# A nanobody against a peptidoglycan-binding domain

The nanobody covered a surface of helices and connecting loops on a peptidoglycan-binding domain-containing protein from Bacillales. All structures and outcomes here were computed predictions, not laboratory measurements.

Target sequence: MPVGTIVIVEGPITGHKDLTYHVLVRGSRGTLVQLVQNHLRAAGFYHGTCHGIFDRSTEQAVTQFQKQSNLPVTKQIHETDLLYLGIIE

Starting nanobody: EVQLVESGGGLVQPGGSLRLSCAASGGTFSDKVMGWFRQAPGKEREFVAAINTRSGITAYADSVKGRFTISADNSKNTAYLQMNSLKPEDTAVYYCAKRRRVGVLDWGQGTLVTVSS

This is the structural model for those sequences.
């Protein structure tokens, strides 16, 4: 089973483990992964197609984005990453 | 680029509180994300908190959740970090940062917070 399958939740997220719904990891897929890829590509970190599969190329792009942004280098997408990517507004 | 000026650092006893301010001037104000980072002696700079100043959406490092609160006053182009229940582990130089674009931050010069008995 894919770990970290994510659905987009509109509105404020309460202090529940709902944040695990925004954790994207190697193997995650869906429209949120596609959004992440699109924003990483626009910023110059990702160079592939935005196919919605969190593959090795996506993970490498996330890693470089985190290093350059001084964020925790988790190689995964958490809520803080979504904020700094401009996805959650 | 944008100039960021932090203030409010100082010496405080454990359990105490401080409020940091970050005033932004110059540059463009189109990007909405402001944040706080900190660097303790001998450690890498680490993320503390961020806010989208338009929506009010916030994010925090696990180590400060429930103790620190980030806020913003858009009329003053200022972000705040309210730090409560301070611990010696919170001792660091605190930096304000404003996102210029994805992957690019502008940084303040920092304000020292020392938590010590």
């Amino acid at each position: 089973m894919p770990v970290g399958t994510i659905v987009i939740v509109e509105g404020p997220i309460t202090g529940h483990k709902d944040l695990t719904y925004h954790v994207l990891v190697r193997g995650s897929r869906g429209t949120l992964v596609q959004l992440v890829q699109n924003h990483l590509r626009a910023a110059g970190f990702y160079h592939g197609t935005c196919h919605g599969i969190f593959d090795r190329s996506t993970e490498q792009a996330v890693t470089q984005f985190q290093k350059q942004s001084n964020l925790p280098v988790t190689k995964q997408i958490h809520e803080t990453d979504l904020l700094y990517l401009g996805i959650i507004e | 680029e944008v100039q960021l000026v932090e203030s409010g650092g100082g010496l405080v006893q454990p359990g105490g509180s401080l409020r940091l301010s970050c005033a932004a001037s110059g540059g463009t104000f189109s990007d909405k994300v402001m944040g706080w980072f900190r660097q303790a002696p001998g450690k890498e700079r680490e993320f503390v908190a961020a806010i989208n100043t338009r929506s009010g959406i916030t994010a925090y490092a696990d180590s400060v959740k429930g103790r620190f609160t980030i806020s913003a006053d858009n009329s003053k182009n200022t972000a705040y970090l309210q730090m409560n229940s301070l611990k010696p582990e919170d001792t660091a130089v605190y930096y304000c940062a404003k996102r210029r674009r994805v992957g690019v931050l502008d940084w303040g010069q920092g304000t020292l917070v020392t938590v010590s008995s």

Residues are numbered sequentially along each chain, not by an antibody scheme. Every edit was made in the nanobody, on the best design so far, called the reference.

At the start, the binder's CDR3 loop lay against target Ala43, Phe65, Gln68, Tyr84 and Leu85. Its framework covered target Asn70 and Leu71, while CDR2 reached Thr80, Tyr84, Ile88 and Glu89.

## The CDR2 edge and CDR1

Summary for asparagine 52 to tyrosine with isoleucine 57 to leucine, both in CDR2: a large predicted setback. Asn52 had grazed target Leu83, Ile88 and Glu89, and Ile57 had rested on the last two. The variant had no reliable binding position. Tyrosine may have been too bulky, but the pair could not be separated.

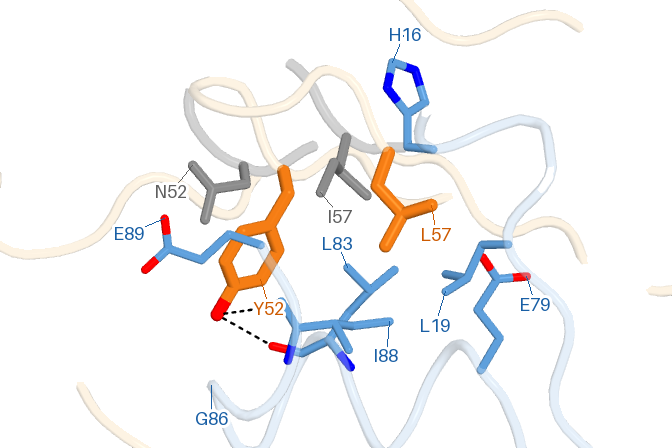
Asparagine 52 to tyrosine and isoleucine 57 to leucine near target Leu83, Ile88 and Glu89, with old side chains gray, new ones orange and target residues blue. Each close-up shows one of several predicted models, with close polar atoms joined by dashes; the description keeps to bonds found in a majority of the models.

In the alanine 59 to methionine variant, predicted recognition of the target was far poorer than in the reference. This CDR2 alanine had sat against target Thr80. Methionine reached Glu79, Leu83 and Ile88 instead, while the binder's Phe37 left target Asn70 and its Phe47 left Leu71 and Tyr84. The longer side chain probably disturbed how the framework was seated.

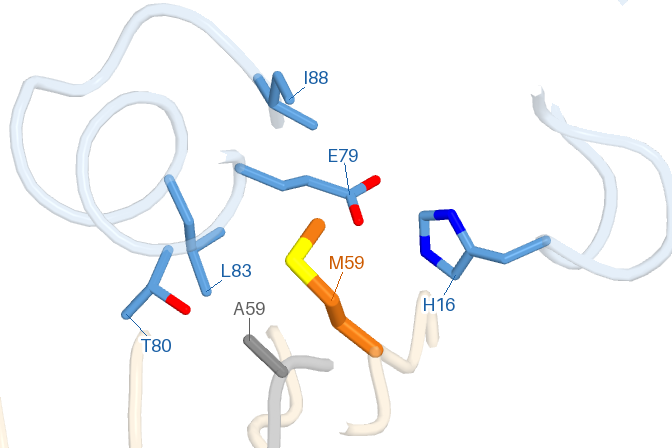
Alanine 59 to methionine, with target Glu79, Thr80, Leu83 and Ile88.

In the phenylalanine 29 to asparagine variant, the modelled interaction was strengthened, and this became the reference. Neither residue at this CDR1 position touched the target consistently, so the contacts did not explain the gain.

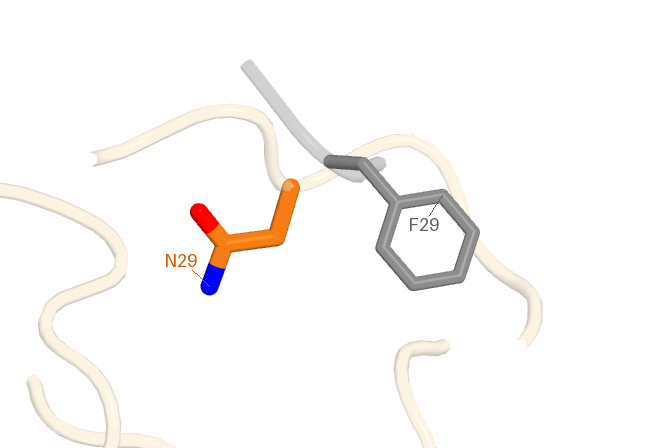
Phenylalanine 29 to asparagine, with no target residue close enough to draw.

## CDR3 and its partners along the helices

Summary for isoleucine 57 to alanine with arginine 99 to proline: a large predicted setback. Ala57 only brushed target Ile88, where isoleucine had packed. In CDR3, Arg99 had hydrogen-bonded to the backbone of target Leu83 and Tyr84, whereas proline kept only the packing on Tyr84. Proline also restricts a loop's shape, but either edit could have been responsible.

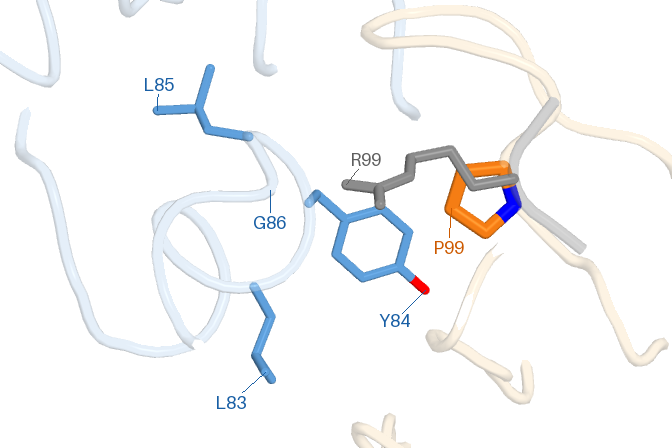
Arginine 99 to proline, with target Leu83 and Tyr84.

With isoleucine 57 to tyrosine and valine 102 to glutamate, predicted recognition was far poorer than in the reference. Tyr57 added contacts with target His16 and Leu83 and a hydrogen bond to Glu79, and the binder shifted. In CDR3, Val102 had nestled against target Ala43, Phe65 and Leu85. Glutamate left the first two and hydrogen-bonded to His39, close to the like charge of Glu89. Putting a charge at a hydrophobic site was a plausible cost, though it was not isolated.

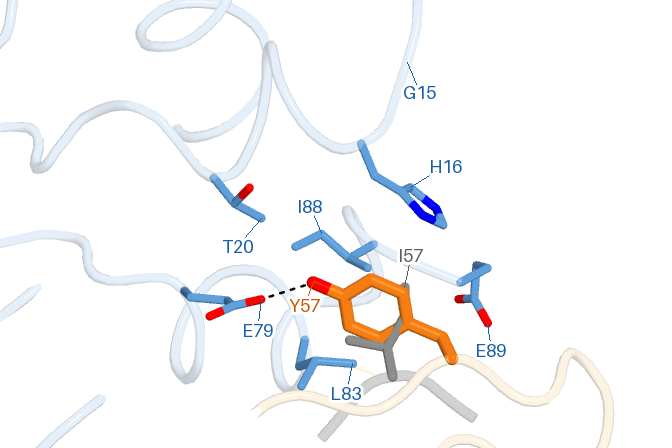
Isoleucine 57 to tyrosine, with target His16, Glu79, Leu83 and Ile88.

In the glycine 103 to leucine variant, the predicted interaction was greatly weakened. The backbone of this CDR3 glycine had hydrogen-bonded to target Gln68, and with leucine no dependable complex emerged. The loop probably needed glycine's small size or its backbone freedom.

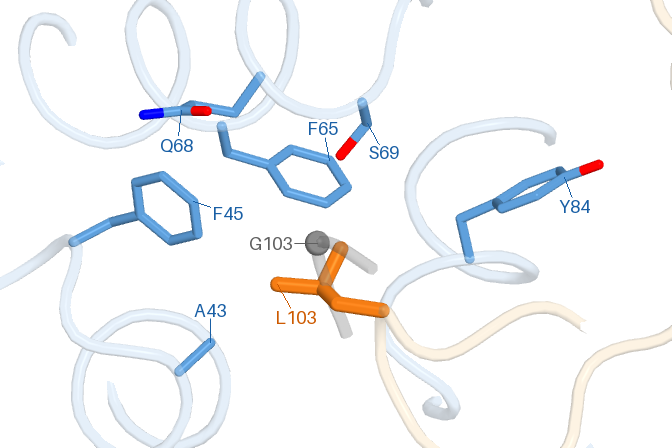
Glycine 103 to leucine, with target Phe65, Gln68 and Ser69.

Summary for methionine 34 to valine with leucine 105 to phenylalanine: a predicted improvement, and both edits were carried forward. Position 34 in CDR1 only skimmed target Tyr84, before and after. In CDR3, Phe105 kept leucine's contact with Tyr84 and extended to Ser69. The binder's Phe47 gained a backbone-to-backbone hydrogen bond with target Asn70, although its Trp107 lost touch with that residue. The broader ring may have fitted better, but the credit belonged to the pair.

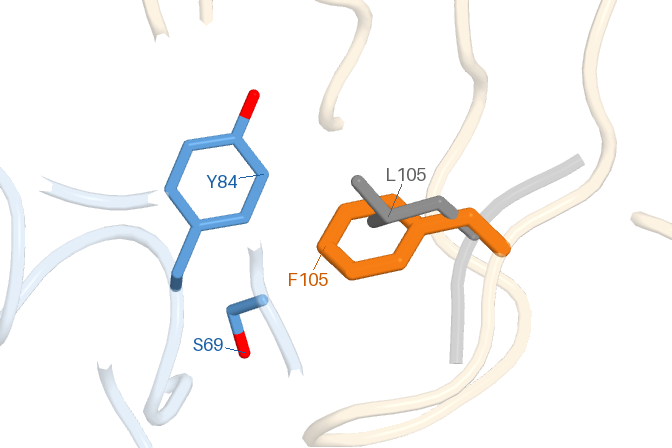
Leucine 105 to phenylalanine, with target Ser69 and Tyr84.

## The loop margins and the surroundings of target Tyr84

With serine 30 to threonine in CDR1 and arginine 54 to glycine in CDR2, predicted recognition was about equal to that of the reference, which stayed in place. Neither position held a lasting contact before or after, and an added contact between the binder's Ile57 and target Glu89 brought no clear benefit.

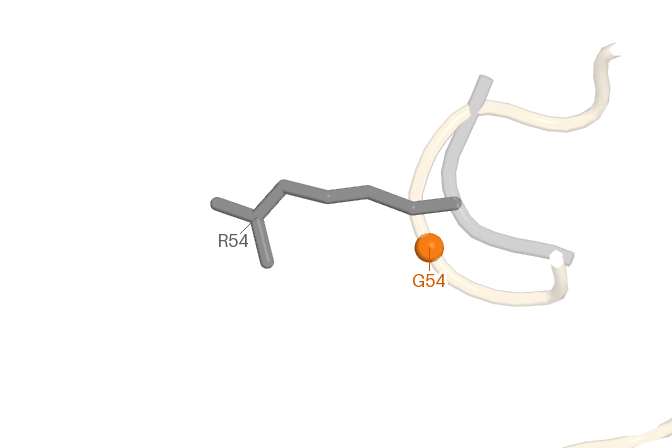
Arginine 54 to glycine, with no target residue near enough to show.

In the variant with arginine 54 to glycine alone, the modelled interaction was preserved, and the reference was unchanged. Arginine had no stable partner on the target, so there was apparently little to lose.

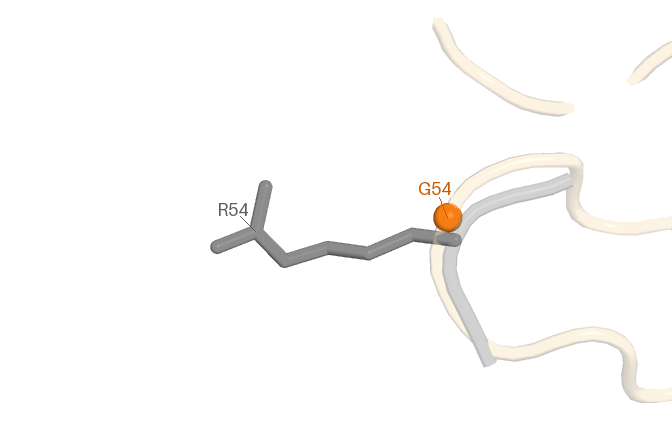
Arginine 54 to glycine, with no target residue within drawing range.

Summary for arginine 54 to glycine with arginine 99 to lysine: a predicted improvement, and both edits entered the reference. Position 54 still made no regular contact. Lys99 lay against target Tyr84 without arginine's hydrogen bonds to the backbone of Leu83 and Tyr84. Since Gly54 alone had been neutral, lysine was the likely source of the gain. Its slimmer, still positive side chain may have fitted better beside the ring, and those hydrogen bonds were evidently dispensable.

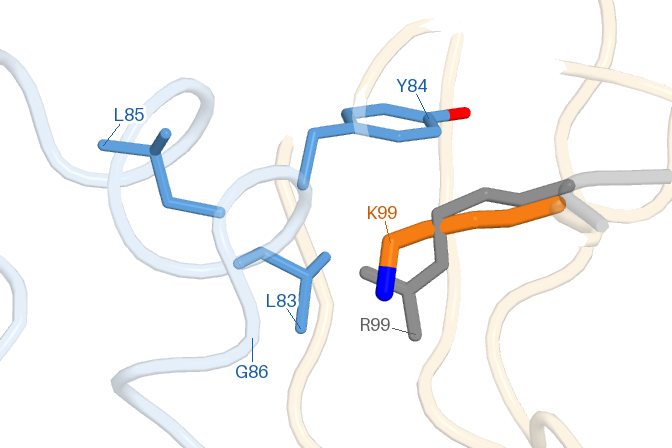
Arginine 99 to lysine, with target Leu83 and Tyr84.

With valine 33 to threonine and glycine 35 to alanine, both in CDR1, predicted recognition was far poorer than in the reference. Val33 had pressed against target Leu83 and Tyr84, and Gly35 had lain just within reach of Tyr84. The variant found no convincing placement. A hydroxyl on a hydrophobic surface or an extra methyl in a tight space could each have done the damage.

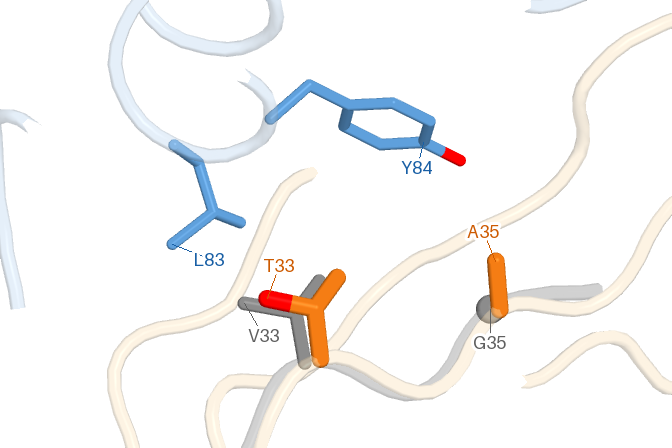
Valine 33 to threonine and glycine 35 to alanine, with target Leu83 and Tyr84.

In the isoleucine 57 to leucine variant, the predicted interaction was preserved, and the edit was not kept. Ile57 by then rested on target His16, and leucine added Ile88 and Glu89 without clear gain. This tolerance pointed to Tyr52 as the trouble in the first variant, although the reference had since changed.

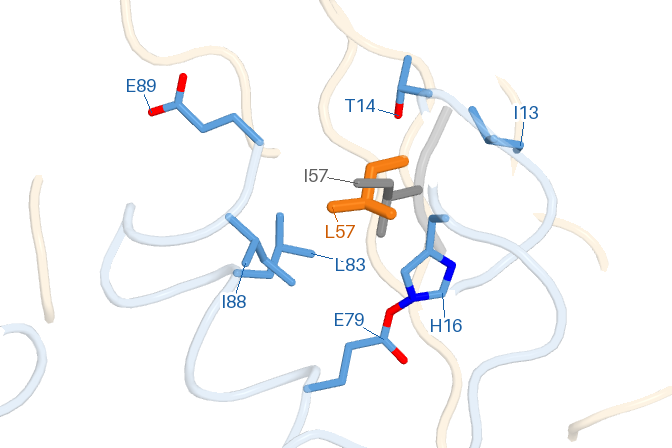
Isoleucine 57 to leucine, with target His16, Ile88 and Glu89.

## The patch around target Phe65 and the contact at Thr80

Summary for valine 102 to isoleucine with phenylalanine 105 to methionine: a neutral change in the prediction, so the reference stood. Ile102 kept target Ala43, Phe65 and Leu85 and added His39. Met105 kept Tyr84 but lost Ser69, and the hydrogen bond between the binder's Phe47 and target Asn70 disappeared. Both replacements were sizeable and hydrophobic, which probably preserved the essential packing.

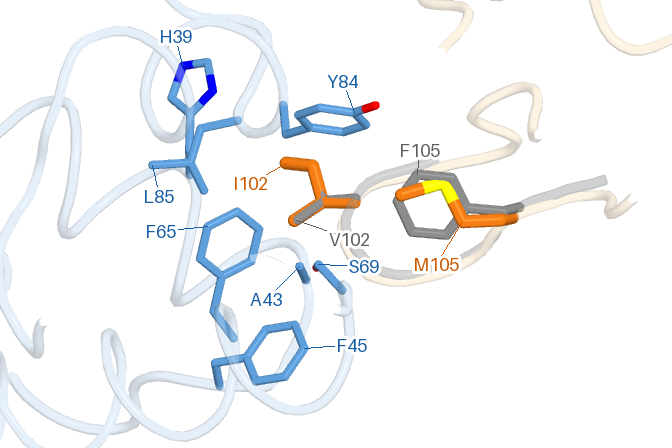
Valine 102 to isoleucine and phenylalanine 105 to methionine, with target Ala43, Phe65, Tyr84 and Leu85.

With valine 102 to alanine and phenylalanine 105 to valine, predicted recognition was poorer than in the reference. Ala102 lost target Ala43 and Phe65, retaining only Leu85, while Val105 lost Ser69 and hardly reached Tyr84. Shrinking both side chains probably left this surface underfilled.

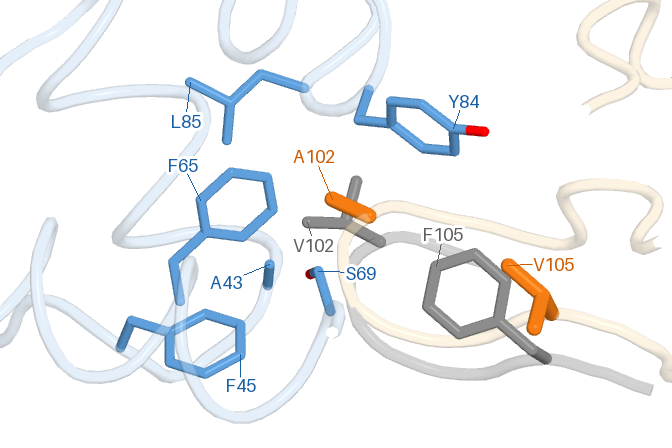
Valine 102 to alanine and phenylalanine 105 to valine, with target Phe65, Ser69, Tyr84 and Leu85.

With glycine 35 to asparagine and alanine 59 to tyrosine, the modelled interaction was weakened. Asn35 packed against target Tyr84 and hydrogen-bonded to it. Tyr59 traded target Thr80 for Glu79, Leu83 and a hydrogen bond to the Glu89 backbone. The binder shifted, its Val33 leaving target Tyr84 and its Phe37 and Phe47 losing their hold on Asn70. The new bonds apparently did not repay that displacement.

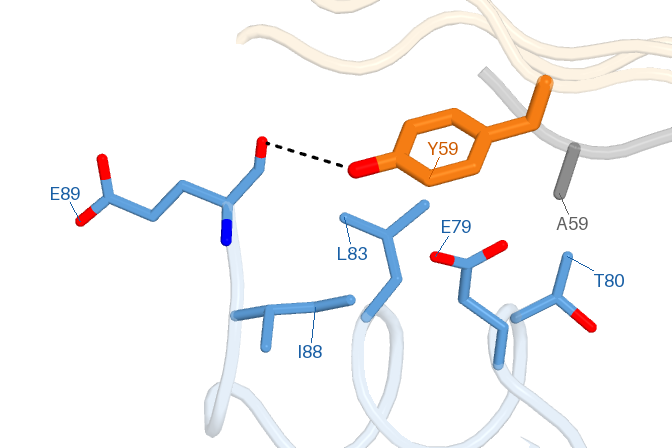
Alanine 59 to tyrosine, with target Glu79, Thr80, Leu83 and Glu89.

Summary for alanine 59 to leucine with valine 102 to threonine: a large predicted setback. Leu59 left target Thr80 for Glu79 and Leu83, and the binder's Phe47 lost its hydrogen bond to target Asn70. Thr102 kept valine's partners but brought a hydroxyl among them. Either edit could have hurt, though the change at 59 echoed the methionine variant.

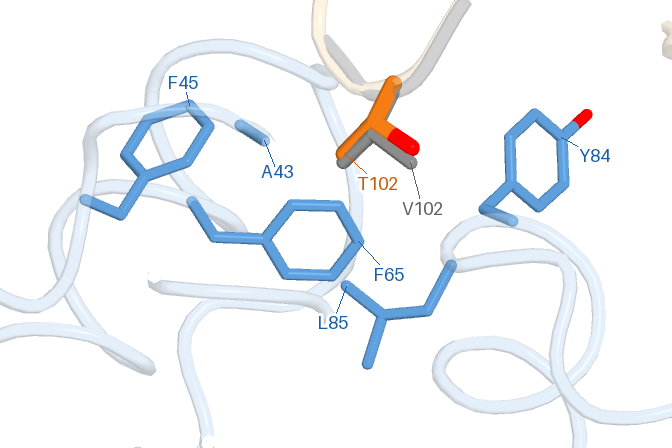
Valine 102 to threonine, with target Ala43, Phe65 and Leu85.

## What the target wants from a binder

The best design overall carried Asn29, Val34, Gly54, Lys99 and Phe105. It was predicted to be far better than the start, with a confidently modelled interface.

Final nanobody: EVQLVESGGGLVQPGGSLRLSCAASGGTNSDKVVGWFRQAPGKEREFVAAINTGSGITAYADSVKGRFTISADNSKNTAYLQMNSLKPEDTAVYYCAKKRRVGVFDWGQGTLVTVSS

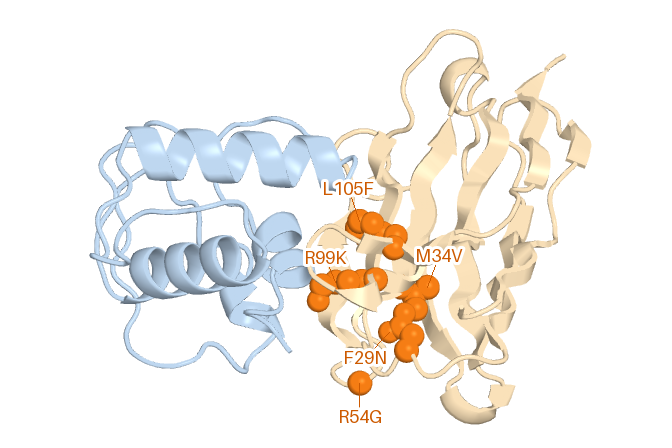
The final complex, with the target pale blue, the binder pale orange and side chains that differ from the start as orange spheres.

The predictions favored surrounding target Tyr84 with the binder's Val33, Phe47, Ala50, Lys99 and Phe105. Lysine appeared preferable to arginine at 99, and 105 seemed to need a sizeable hydrophobic side chain. At 102, valine or isoleucine suited target Ala43, Phe65 and Leu85. Framework Phe37 and Phe47 held the target's Asn70 loop, though neither was varied.

The predictions also favored staying small, with glycine at 103 beside target Gln68, alanine at 59 against Thr80 and, less certainly, glycine at 35. Position 57 accepted isoleucine or leucine, and asparagine was preferred at 29 for reasons the contacts did not reveal.

Bulk at 59 or 103 was the clearest thing to avoid. Paired edits also cautioned against tyrosine at 52, proline at 99, threonine at 33, and polar, charged or very small residues at 102. Extra contacts did not improve the predicted binding when they displaced the binder.